# Mutating a minibinder against PTS sugar transporter subunit IIA

The target is PTS sugar transporter subunit IIA from Myxococcia, possibly a single domain of it: MRIVDLMSEALVIPDLQGVTRDEVLGELVSCIVAATPSIDASLAFRVFQERERIGSTGVGQGLAIPHARLPSLDTAVACFARSRAGVEFKALDGQPTHLFLALLAPAGNAGFHLKALARASRMFKDSSFRARLMTCEDAAGLWAALTEKDNALSLQP

The starting design is a 70-residue minibinder: MKNSFKGFISLKKSSDDRYFYLRLMLIVYNDYKGIMTEEEIKRMDDEEREIVREAEEAFKEFIKLAKKKQ

A model of the two together, with the target as the first chain:
Amino acid sequence: MRIVDLMSEALVIPDLQGVTRDEVLGELVSCIVAATPSIDASLAFRVFQERERIGSTGVGQGLAIPHARLPSLDTAVACFARSRAGVEFKALDGQPTHLFLALLAPAGNAGFHLKALARASRMFKDSSFRARLMTCEDAAGLWAALTEKDNALSLQP
Amino acid sequence: MKNSFKGFISLKKSSDDRYFYLRLMLIVYNDYKGIMTEEEIKRMDDEEREIVREAEEAFKEFIKLAKKKQ
Repeated sequence: MRIVDLMSEALVIPDLQGVTRDEVLGELVSCIVAATPSIDASLAFRVFQERERIGSTGVGQGLAIPHARLPSLDTAVACFARSRAGVEFKALDGQPTHLFLALLAPAGNAGFHLKALARASRMFKDSSFRARLMTCEDAAGLWAALTEKDNALSLQP
Repeated sequence: MKNSFKGFISLKKSSDDRYFYLRLMLIVYNDYKGIMTEEEIKRMDDEEREIVREAEEAFKEFIKLAKKKQ
């Protein structure tokens, strides 16, 4: 599965305004709900928040992958966001987080979020790719970069 | 004891790409162990089971590296 199949350019936030974890989670939820209005915003925010309390999804080296399962959701959705300034997200390496891939999945699909996390891991372990995302001008540039990387992972010898 | 605590902190904060991957797999491991139900685990397909196996190996490697830095 490709991550870009779970999102669109409208689900790319090029310039997050929040500076705290809860502010950023709120911006992510607002973007997701704008694209999928049937999602209950308060519930989505709560499930993301609850997942963070179990253990930070801030991987380090500027990346976080906030993720949660939502009982009312039929299909998964992803949202990509960038903070130029950096966010205190309790990352495992103690550094600010600049790149966010948020994943919201149906509750009834036990392995979906594992597959999405594994795919995201393969995309974002590439430090050159992470650096490229920090230099993109706008949402269109970010979307193109994400699509290109994700497609490249699908091309296997 | 004190040395193993220092080793854990050092590994956690390393910028080495190997440790970055280990941290990614720790998130997968935590979801598997802490959040997935027995019924969800039973329904996993082969690809999902391979992801879990990889996360388990990464967790073992993380522990091994933390002890080596003691």

All structures and binding outcomes here are computed predictions, with no experimental measurements behind them.

## 1. K12I, L24Y and E40L

Modeling suggests that, with K12I, L24Y and E40L, the binder loses affinity for the target. Y24, on the binder's second helix, reaches further than leucine and hydrogen-bonds to the backbone of target L117 and S121. However, L40, on the third helix, gives up glutamate's salt bridge to target R69, and loop position 12 only grazes the target with either residue. The lost bridge may contribute, but the mutations cannot be separated. The starting design remains the baseline.

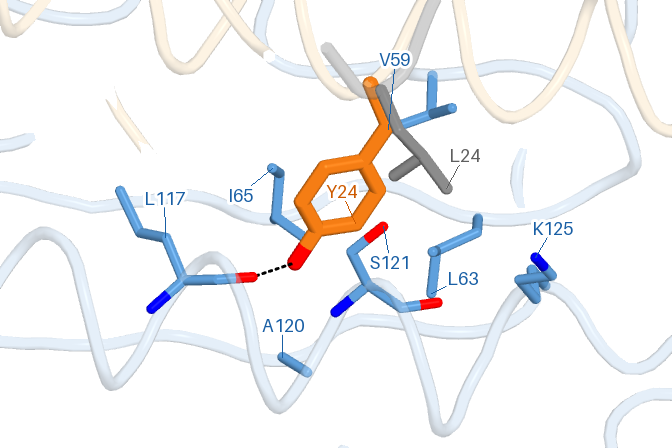
L24Y near target V59, L63, I65, L117 and S121, with the old side chain gray, the new one orange and target residues blue. The close-ups each come from a single predicted structure, whose polar contacts are dashed; the text counts only contacts that most of the models share.

## 2. D31E

For the D31E variant, the predicted strength of binding grows. Aspartate, on the second helix, forms a salt bridge with target R51 and hydrogen bonds with H67 and H113. Glutamate pairs with target R69 instead and lies against H113, L114 and L117. Its extra methylene probably lets it cover this partly nonpolar patch while keeping a carboxylate available. D31E enters the baseline.

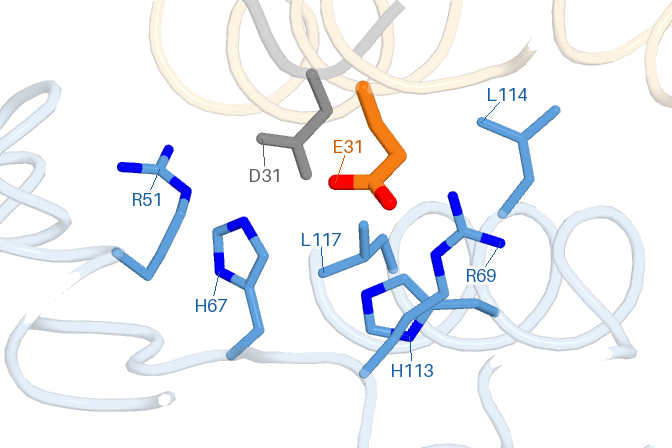
D31E among target R51, H67, R69, H113, L114 and L117.

## 3. F20M

The model's output for F20M is improved binding to the target. Methionine, also on the second helix, keeps phenylalanine's contacts with target V59, G60, Q61, L63 and R130. Nearby, binder L24 gains target I65, and binder D17 hydrogen-bonds to target S127. A flexible nonpolar chain may let the helix settle better than a rigid ring does. F20M is carried forward.

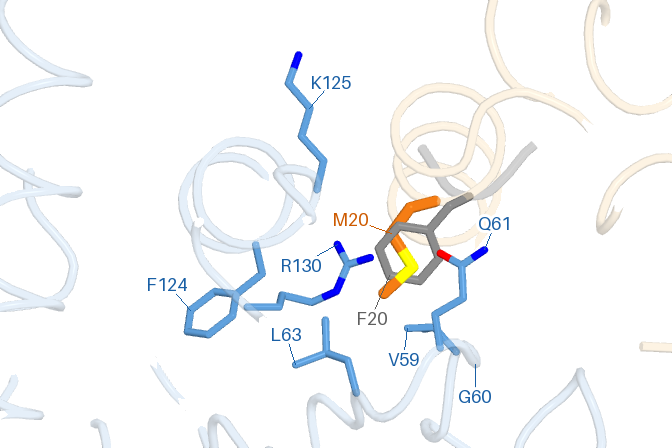
F20M beside target V59, G60, Q61, L63, K125 and R130.

## 4. M25N, E31I and E40I

The predicted grip of the M25N, E31I and E40I variant loosens sharply. I31 touches the same target residues as glutamate, H113, L114 and L117, but carries no charge. I40 loses both target R69 and A110, and N25 loses a marginal contact with target S121. Removing both carboxylates near the target's arginine is a plausible cause, though untested alone. The baseline stands.

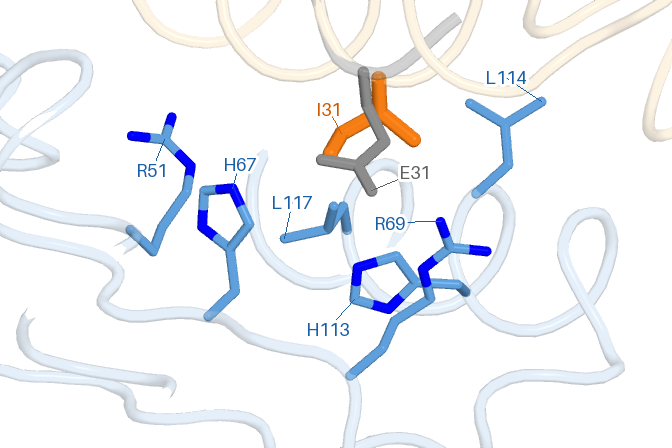
E31I with target H67, R69, H113, L114 and L117.

## 5. D17N, L24I and E40M

Modeling suggests that D17N, L24I and E40M together cost the binder much of its affinity. N17 removes a like-charge pairing with target D126 but keeps only the backbone hydrogen bond to S127. I24, which branches closer to the backbone than leucine, no longer reaches target L63 or K125. M40 still touches target A110 but cannot form the salt bridge to R69. Any of these losses could matter, and no mutation is kept.

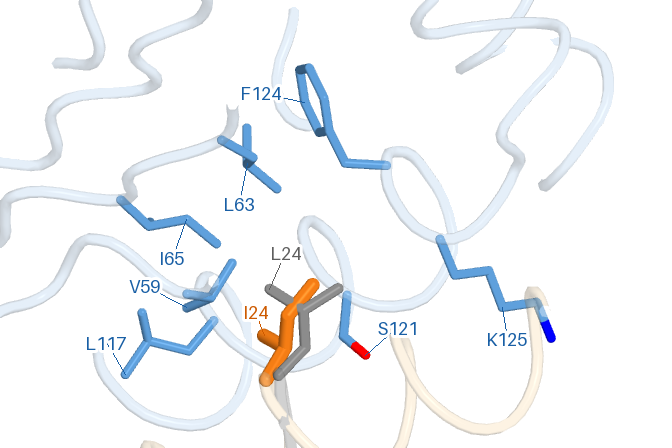
L24I near target V59, L63, I65, S121 and K125.

## 6. Y21L, E31L and E47A

For the Y21L, E31L and E47A variant, the computed strength of binding shrinks. L21 still meets target K125, and L31 still covers target H113, L114 and L117. A47, on the fourth helix, loses the salt bridge to target K115. That is the most visible change, but the missing ring at 21 or charge at 31 could matter as well. The baseline is unchanged.

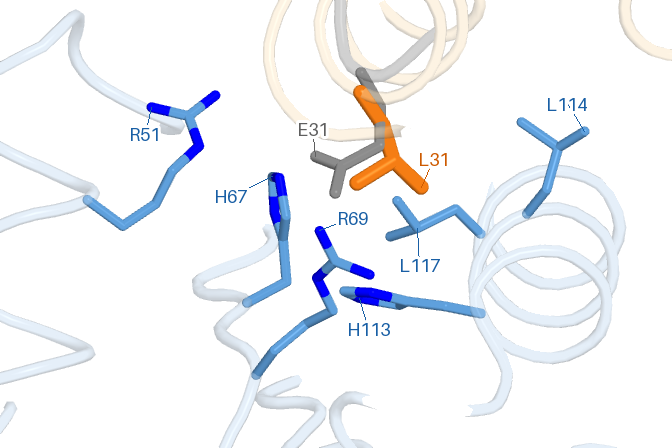
E31L beside target H113, L114 and L117.

## 7. M1F, D16Q and M25G

For M1F, D16Q and M25G, the model predicts impaired binding. Position 1 has no lasting target contact either way, and Q16 leans more firmly on target Q61. G25 loses a faint contact with target S121 and places glycine, a poor helix former, within the second helix. A less stable helix could explain why binder D17, M20 and Y21 all lose contacts, although the cause is not isolated. The design is set aside.

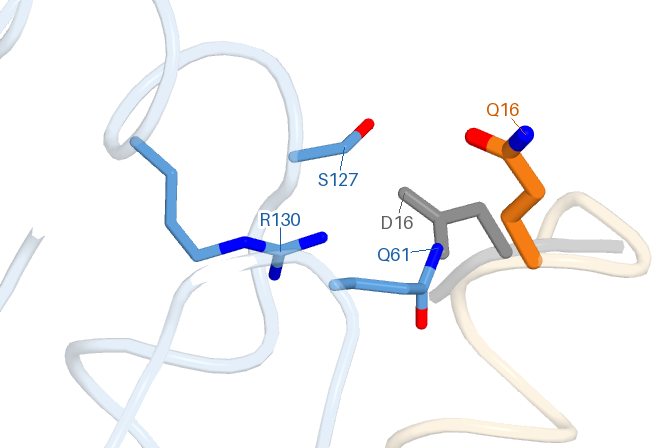
D16Q near target Q61, S127 and R130.

## 8. R23K, N30F and I51V

The modeled grip of the R23K, N30F and I51V variant tightens. K23 keeps arginine's hydrogen bond to the backbone of target V59 and adds one to Q61. Where asparagine had no steady partner, F30 rests against target R51 and I54, whose aliphatic portions suit a ring. V51, on the fourth helix, adds target L114 to its contacts with K115 and A118. Binder D45 and E48 lose their salt bridges to target K115, apparently a tolerable price. All three mutations join the baseline, with the credit undivided.

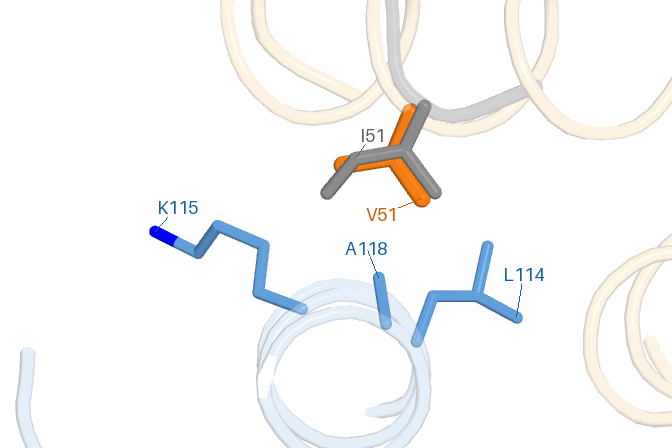
I51V against target L114, K115 and A118.

## 9. M44W

Modeling suggests that, upon M44W, the binder loses a great deal of affinity. Methionine, in the loop before the fourth helix, only brushes target L114, whereas tryptophan presses on A110, G111 and L114. Elsewhere, binder K23, V28 and E31 lose contacts with target Q61, A118 and L114, respectively. The large indole may shift the second helix out of its favored position. The baseline keeps M44.

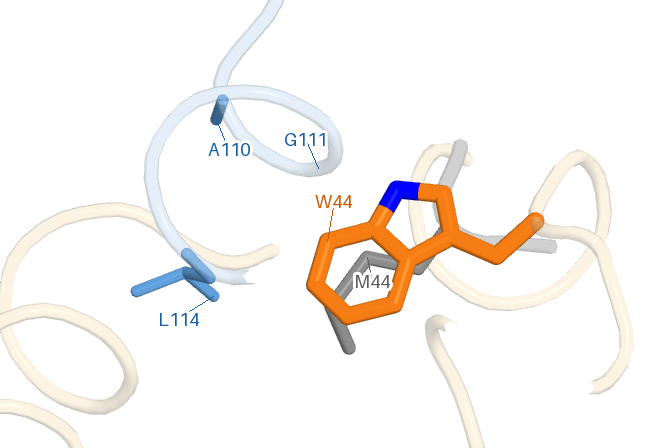
M44W next to target A110, G111 and L114.

## 10. M36I

For the M36I variant, the predicted strength of binding persists. Both side chains extend from the loop after the second helix to target A110 and L114. This nonpolar spot appears to accept either shape, and a new salt bridge from binder K13 to target D126 brings no clear benefit. M36 stays.

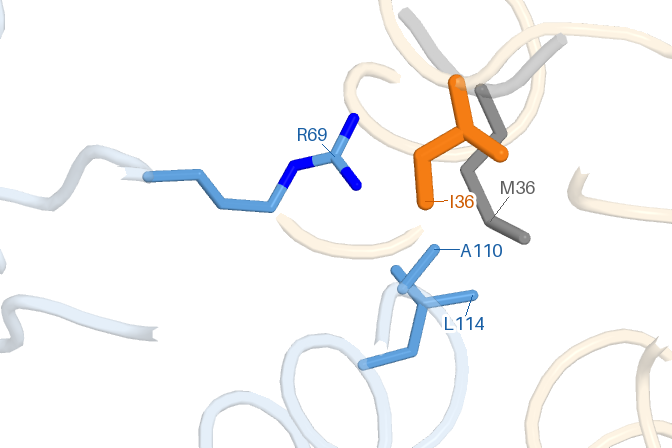
M36I near target R69, A110 and L114.

## 11. M44F

The model's output for M44F is essentially unaltered binding. Phenylalanine reaches target A110, G111 and L114, just as tryptophan does, but without the penalty. The smaller ring may be easier to accommodate, yet its added contact offers no predicted advantage over methionine. The mutation is not adopted.

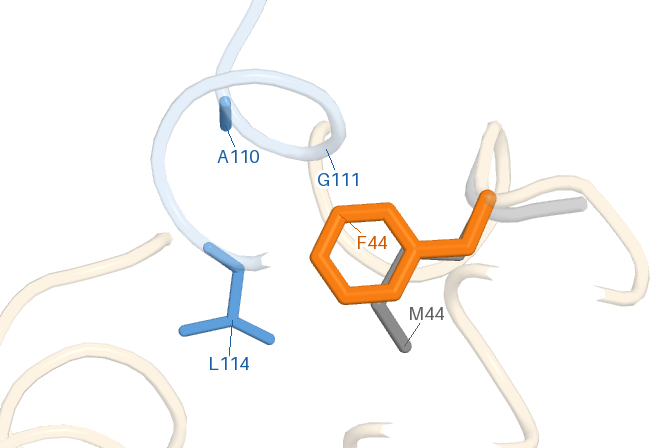
M44F next to target A110, G111 and L114.

## 12. E47K

The predicted grip of the E47K variant neither tightens nor loosens. Lysine gives up the salt bridge to target K115 and scarcely touches it, but neighboring binder E48 takes over the pairing. This backup may explain why a charge reversal is tolerated. It also suggests that E47A is not the main problem in design 6. The baseline retains E47.

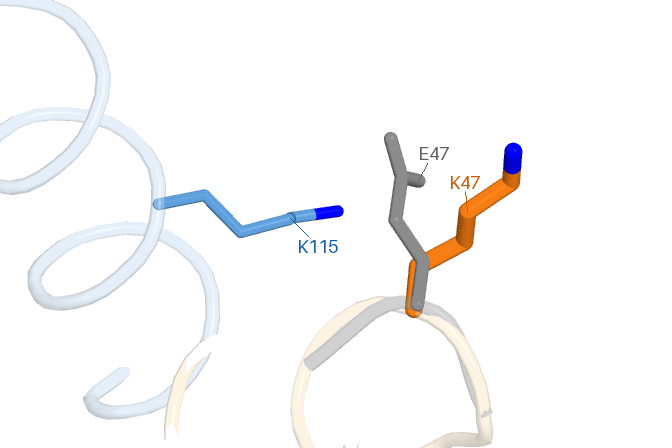
E47K beside target K115.

## 13. V51I

Modeling suggests that, upon V51I, the binder retains its affinity. Isoleucine touches target K115 and A118 but not L114, and binder D45 and E48 regain their bridges to K115. Because this reverses one mutation from design 8 at no clear cost, that gain probably comes from R23K, N30F or both. V51 remains in the baseline.

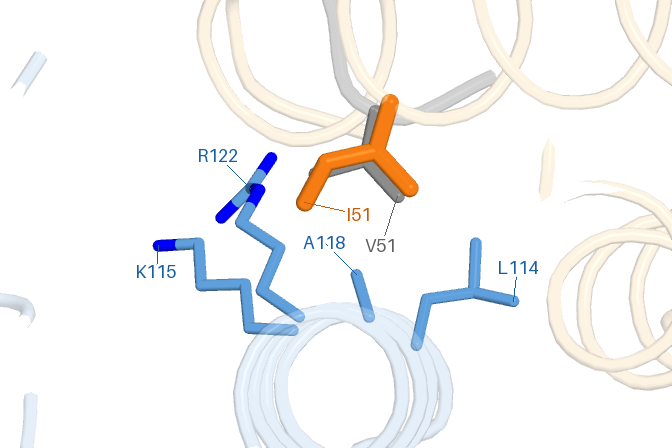
V51I with target L114, K115, A118 and R122.

## 14. D17E, L24Y and E40R

For the D17E, L24Y and E40R variant, the computed strength of binding shrinks greatly. E17 trades hydrogen bonds to target S127 for a salt bridge with R130. Y24 hydrogen-bonds to the backbone of target T57 and L63, while binder M20 loses target V59 and K125, possibly through crowding. R40 puts a positive charge beside target R69, turning attraction into likely repulsion. The individual costs are unknown, and the baseline stands.

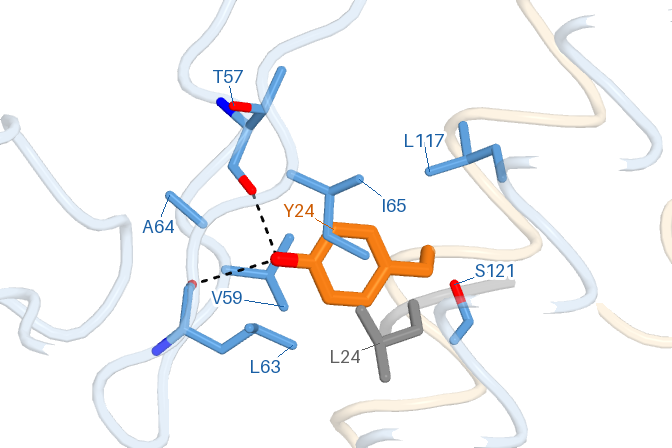
L24Y among target T57, V59, L63, I65 and S121.

## 15. E31D

For E31D, the model predicts impaired binding. Aspartate keeps the hydrogen bond to target H67 and forms a salt bridge with R51, but withdraws from H113, L114 and L117. The charge is the same, so this reversal supports the inference from design 2 that glutamate's length matters. E31 is retained.

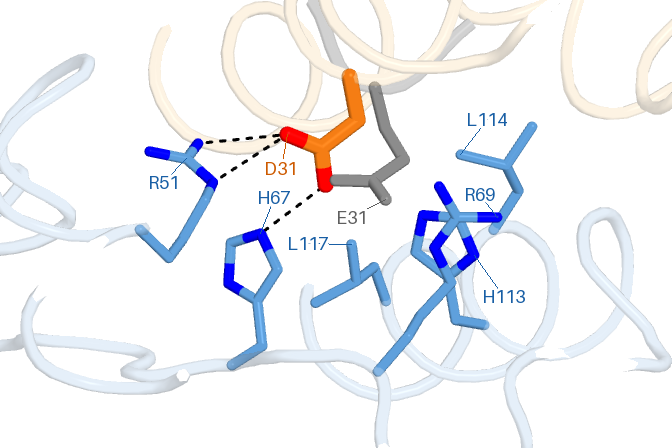
E31D among target R51, H67, H113, L114 and L117.

## 16. I27F, E48M and V51D

The modeled grip of the I27F, E48M and V51D variant loosens markedly. F27 adds target T57 to its contact with V59, and M48 keeps glutamate's contacts with target G111 and K115. D51 gains a salt bridge to target R122 but leaves L114 and K115. A carboxylate beside target A118 may be costly to strip of water, though the other mutations could share the blame. None is carried forward.

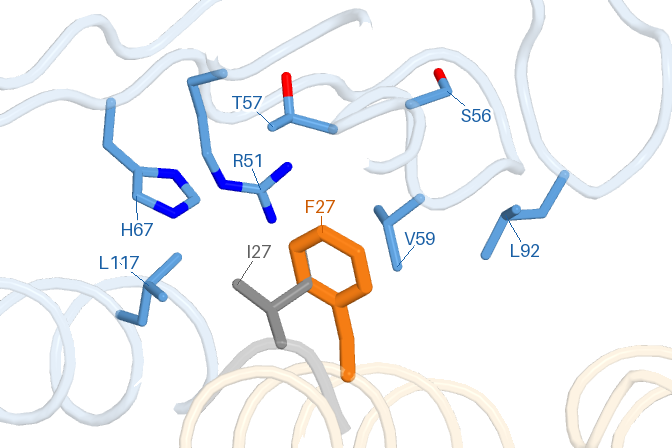
I27F near target T57, V59 and L92.

## 17. D17R, E31Y and V51E

Modeling suggests that, with D17R, E31Y and V51E, the binder loses affinity. R17 abandons the hydrogen bonds to target S127. Y31 extends to target A110 and hydrogen-bonds to H113 instead of H67. E51 bridges to target R122 while still touching L114 and A118. As in design 16, an acid at 51 accompanies a loss despite the new bridge, but its own effect is unresolved. The baseline is unchanged.

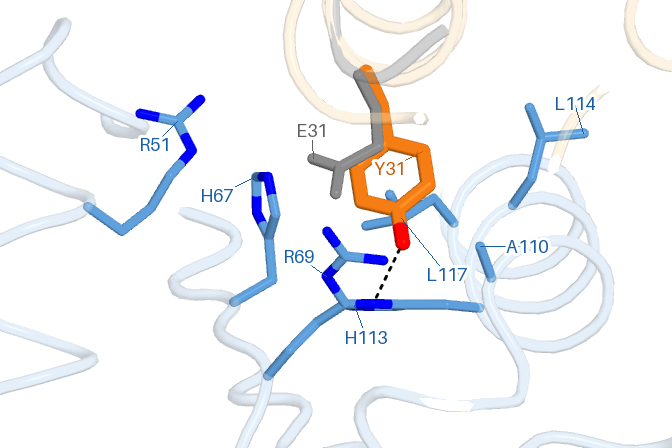
E31Y with target H67, A110, H113, L114 and L117.

## 18. Y21R

For the Y21R variant, the predicted strength of binding shrinks. Both residues lie against target K125, so the contact alone does not explain the result. Tyrosine's ring may be a better partner for lysine, while arginine adds positive charge to an already basic patch. Binder M25 also loses target A118. Y21 stays.

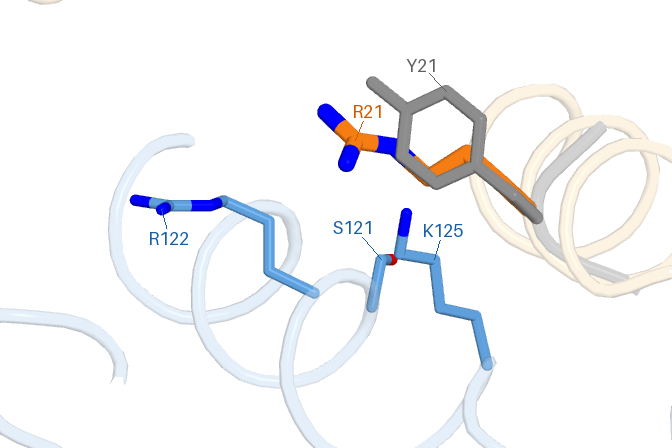
Y21R near target S121, R122 and K125.

## 19. V28W

The model's output for V28W is severely impaired binding. Valine, midway along the second helix, meets target L117 and A118. Tryptophan spreads across target I65, H67, L114 and L117 and hydrogen-bonds to S121, but binder M20 loses target V59 and R130, and binder K23 loses its bond to Q61. The bulky ring probably props the helix away from the target's loop. The baseline keeps V28.

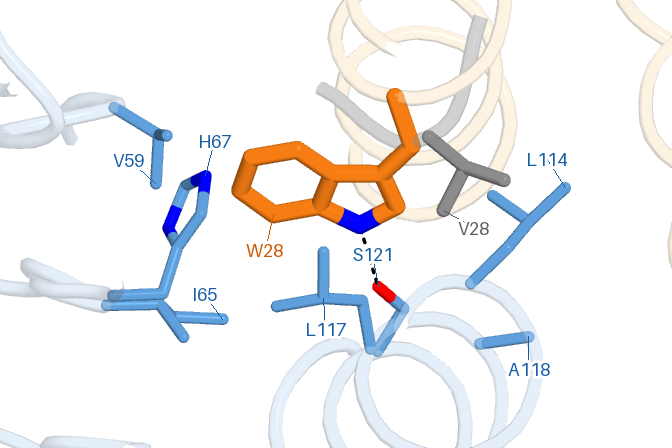
V28W among target I65, H67, L114, L117, A118 and S121.

## The final design

The best design overall is design 8, carrying F20M, R23K, N30F, D31E and I51V. Its predicted binding is far better than the starting design's, and its interface is modeled with confidence.

Its sequence is: MKNSFKGFISLKKSSDDRYMYLKLMLIVYFEYKGIMTEEEIKRMDDEEREVVREAEEAFKEFIKLAKKKQ

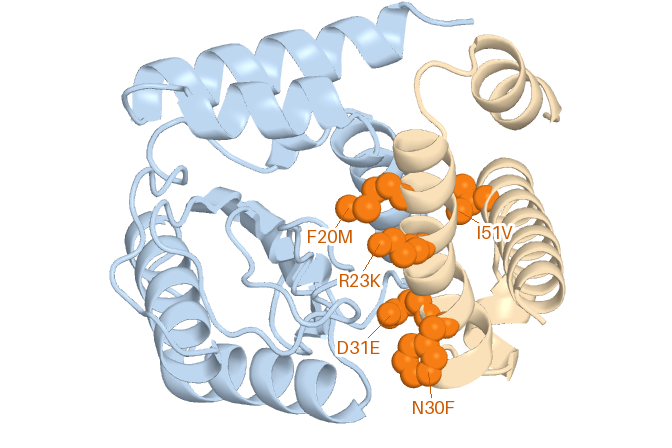
The whole final complex, with the target pale blue, the binder pale orange and the side chains that differ from the start shown as orange spheres.

## What this target wants from a binder

The predictions favor a binder whose second helix lays moderately sized nonpolar side chains against the target's V59 to I65 loop and its helix around L117. Binder M20, L24, I27 and V28 form this core, with methionine preferred to phenylalanine at 20. Position 31 favors glutamate, which can both hydrogen-bond to target H67 and cover H113, L114 and L117. Tyrosine at 21 suits target K125. Lysine at 23, reaching target V59 and Q61, and phenylalanine at 30, against target R51 and I54, are favored as a pair.

At the edges, binder D17 bonds to target S127, while binder E40, E47 and E54 pair with target R69, K115 and R122. Every design replacing D17, L24 or E40 is predicted to bind worse, so these are worth keeping, although none is tested alone. The predictions leave room for methionine or isoleucine at 36, methionine or phenylalanine at 44, glutamate or lysine at 47, and valine or isoleucine at 51.

They argue against tryptophan at 28 or 44, arginine at 21 and aspartate at 31. Evidence from combined mutations also cautions against glycine at 25, a positive charge at 40 and acids at 51. On this target, a new contact is a poor guide to predicted affinity when it disturbs the seating of the second helix.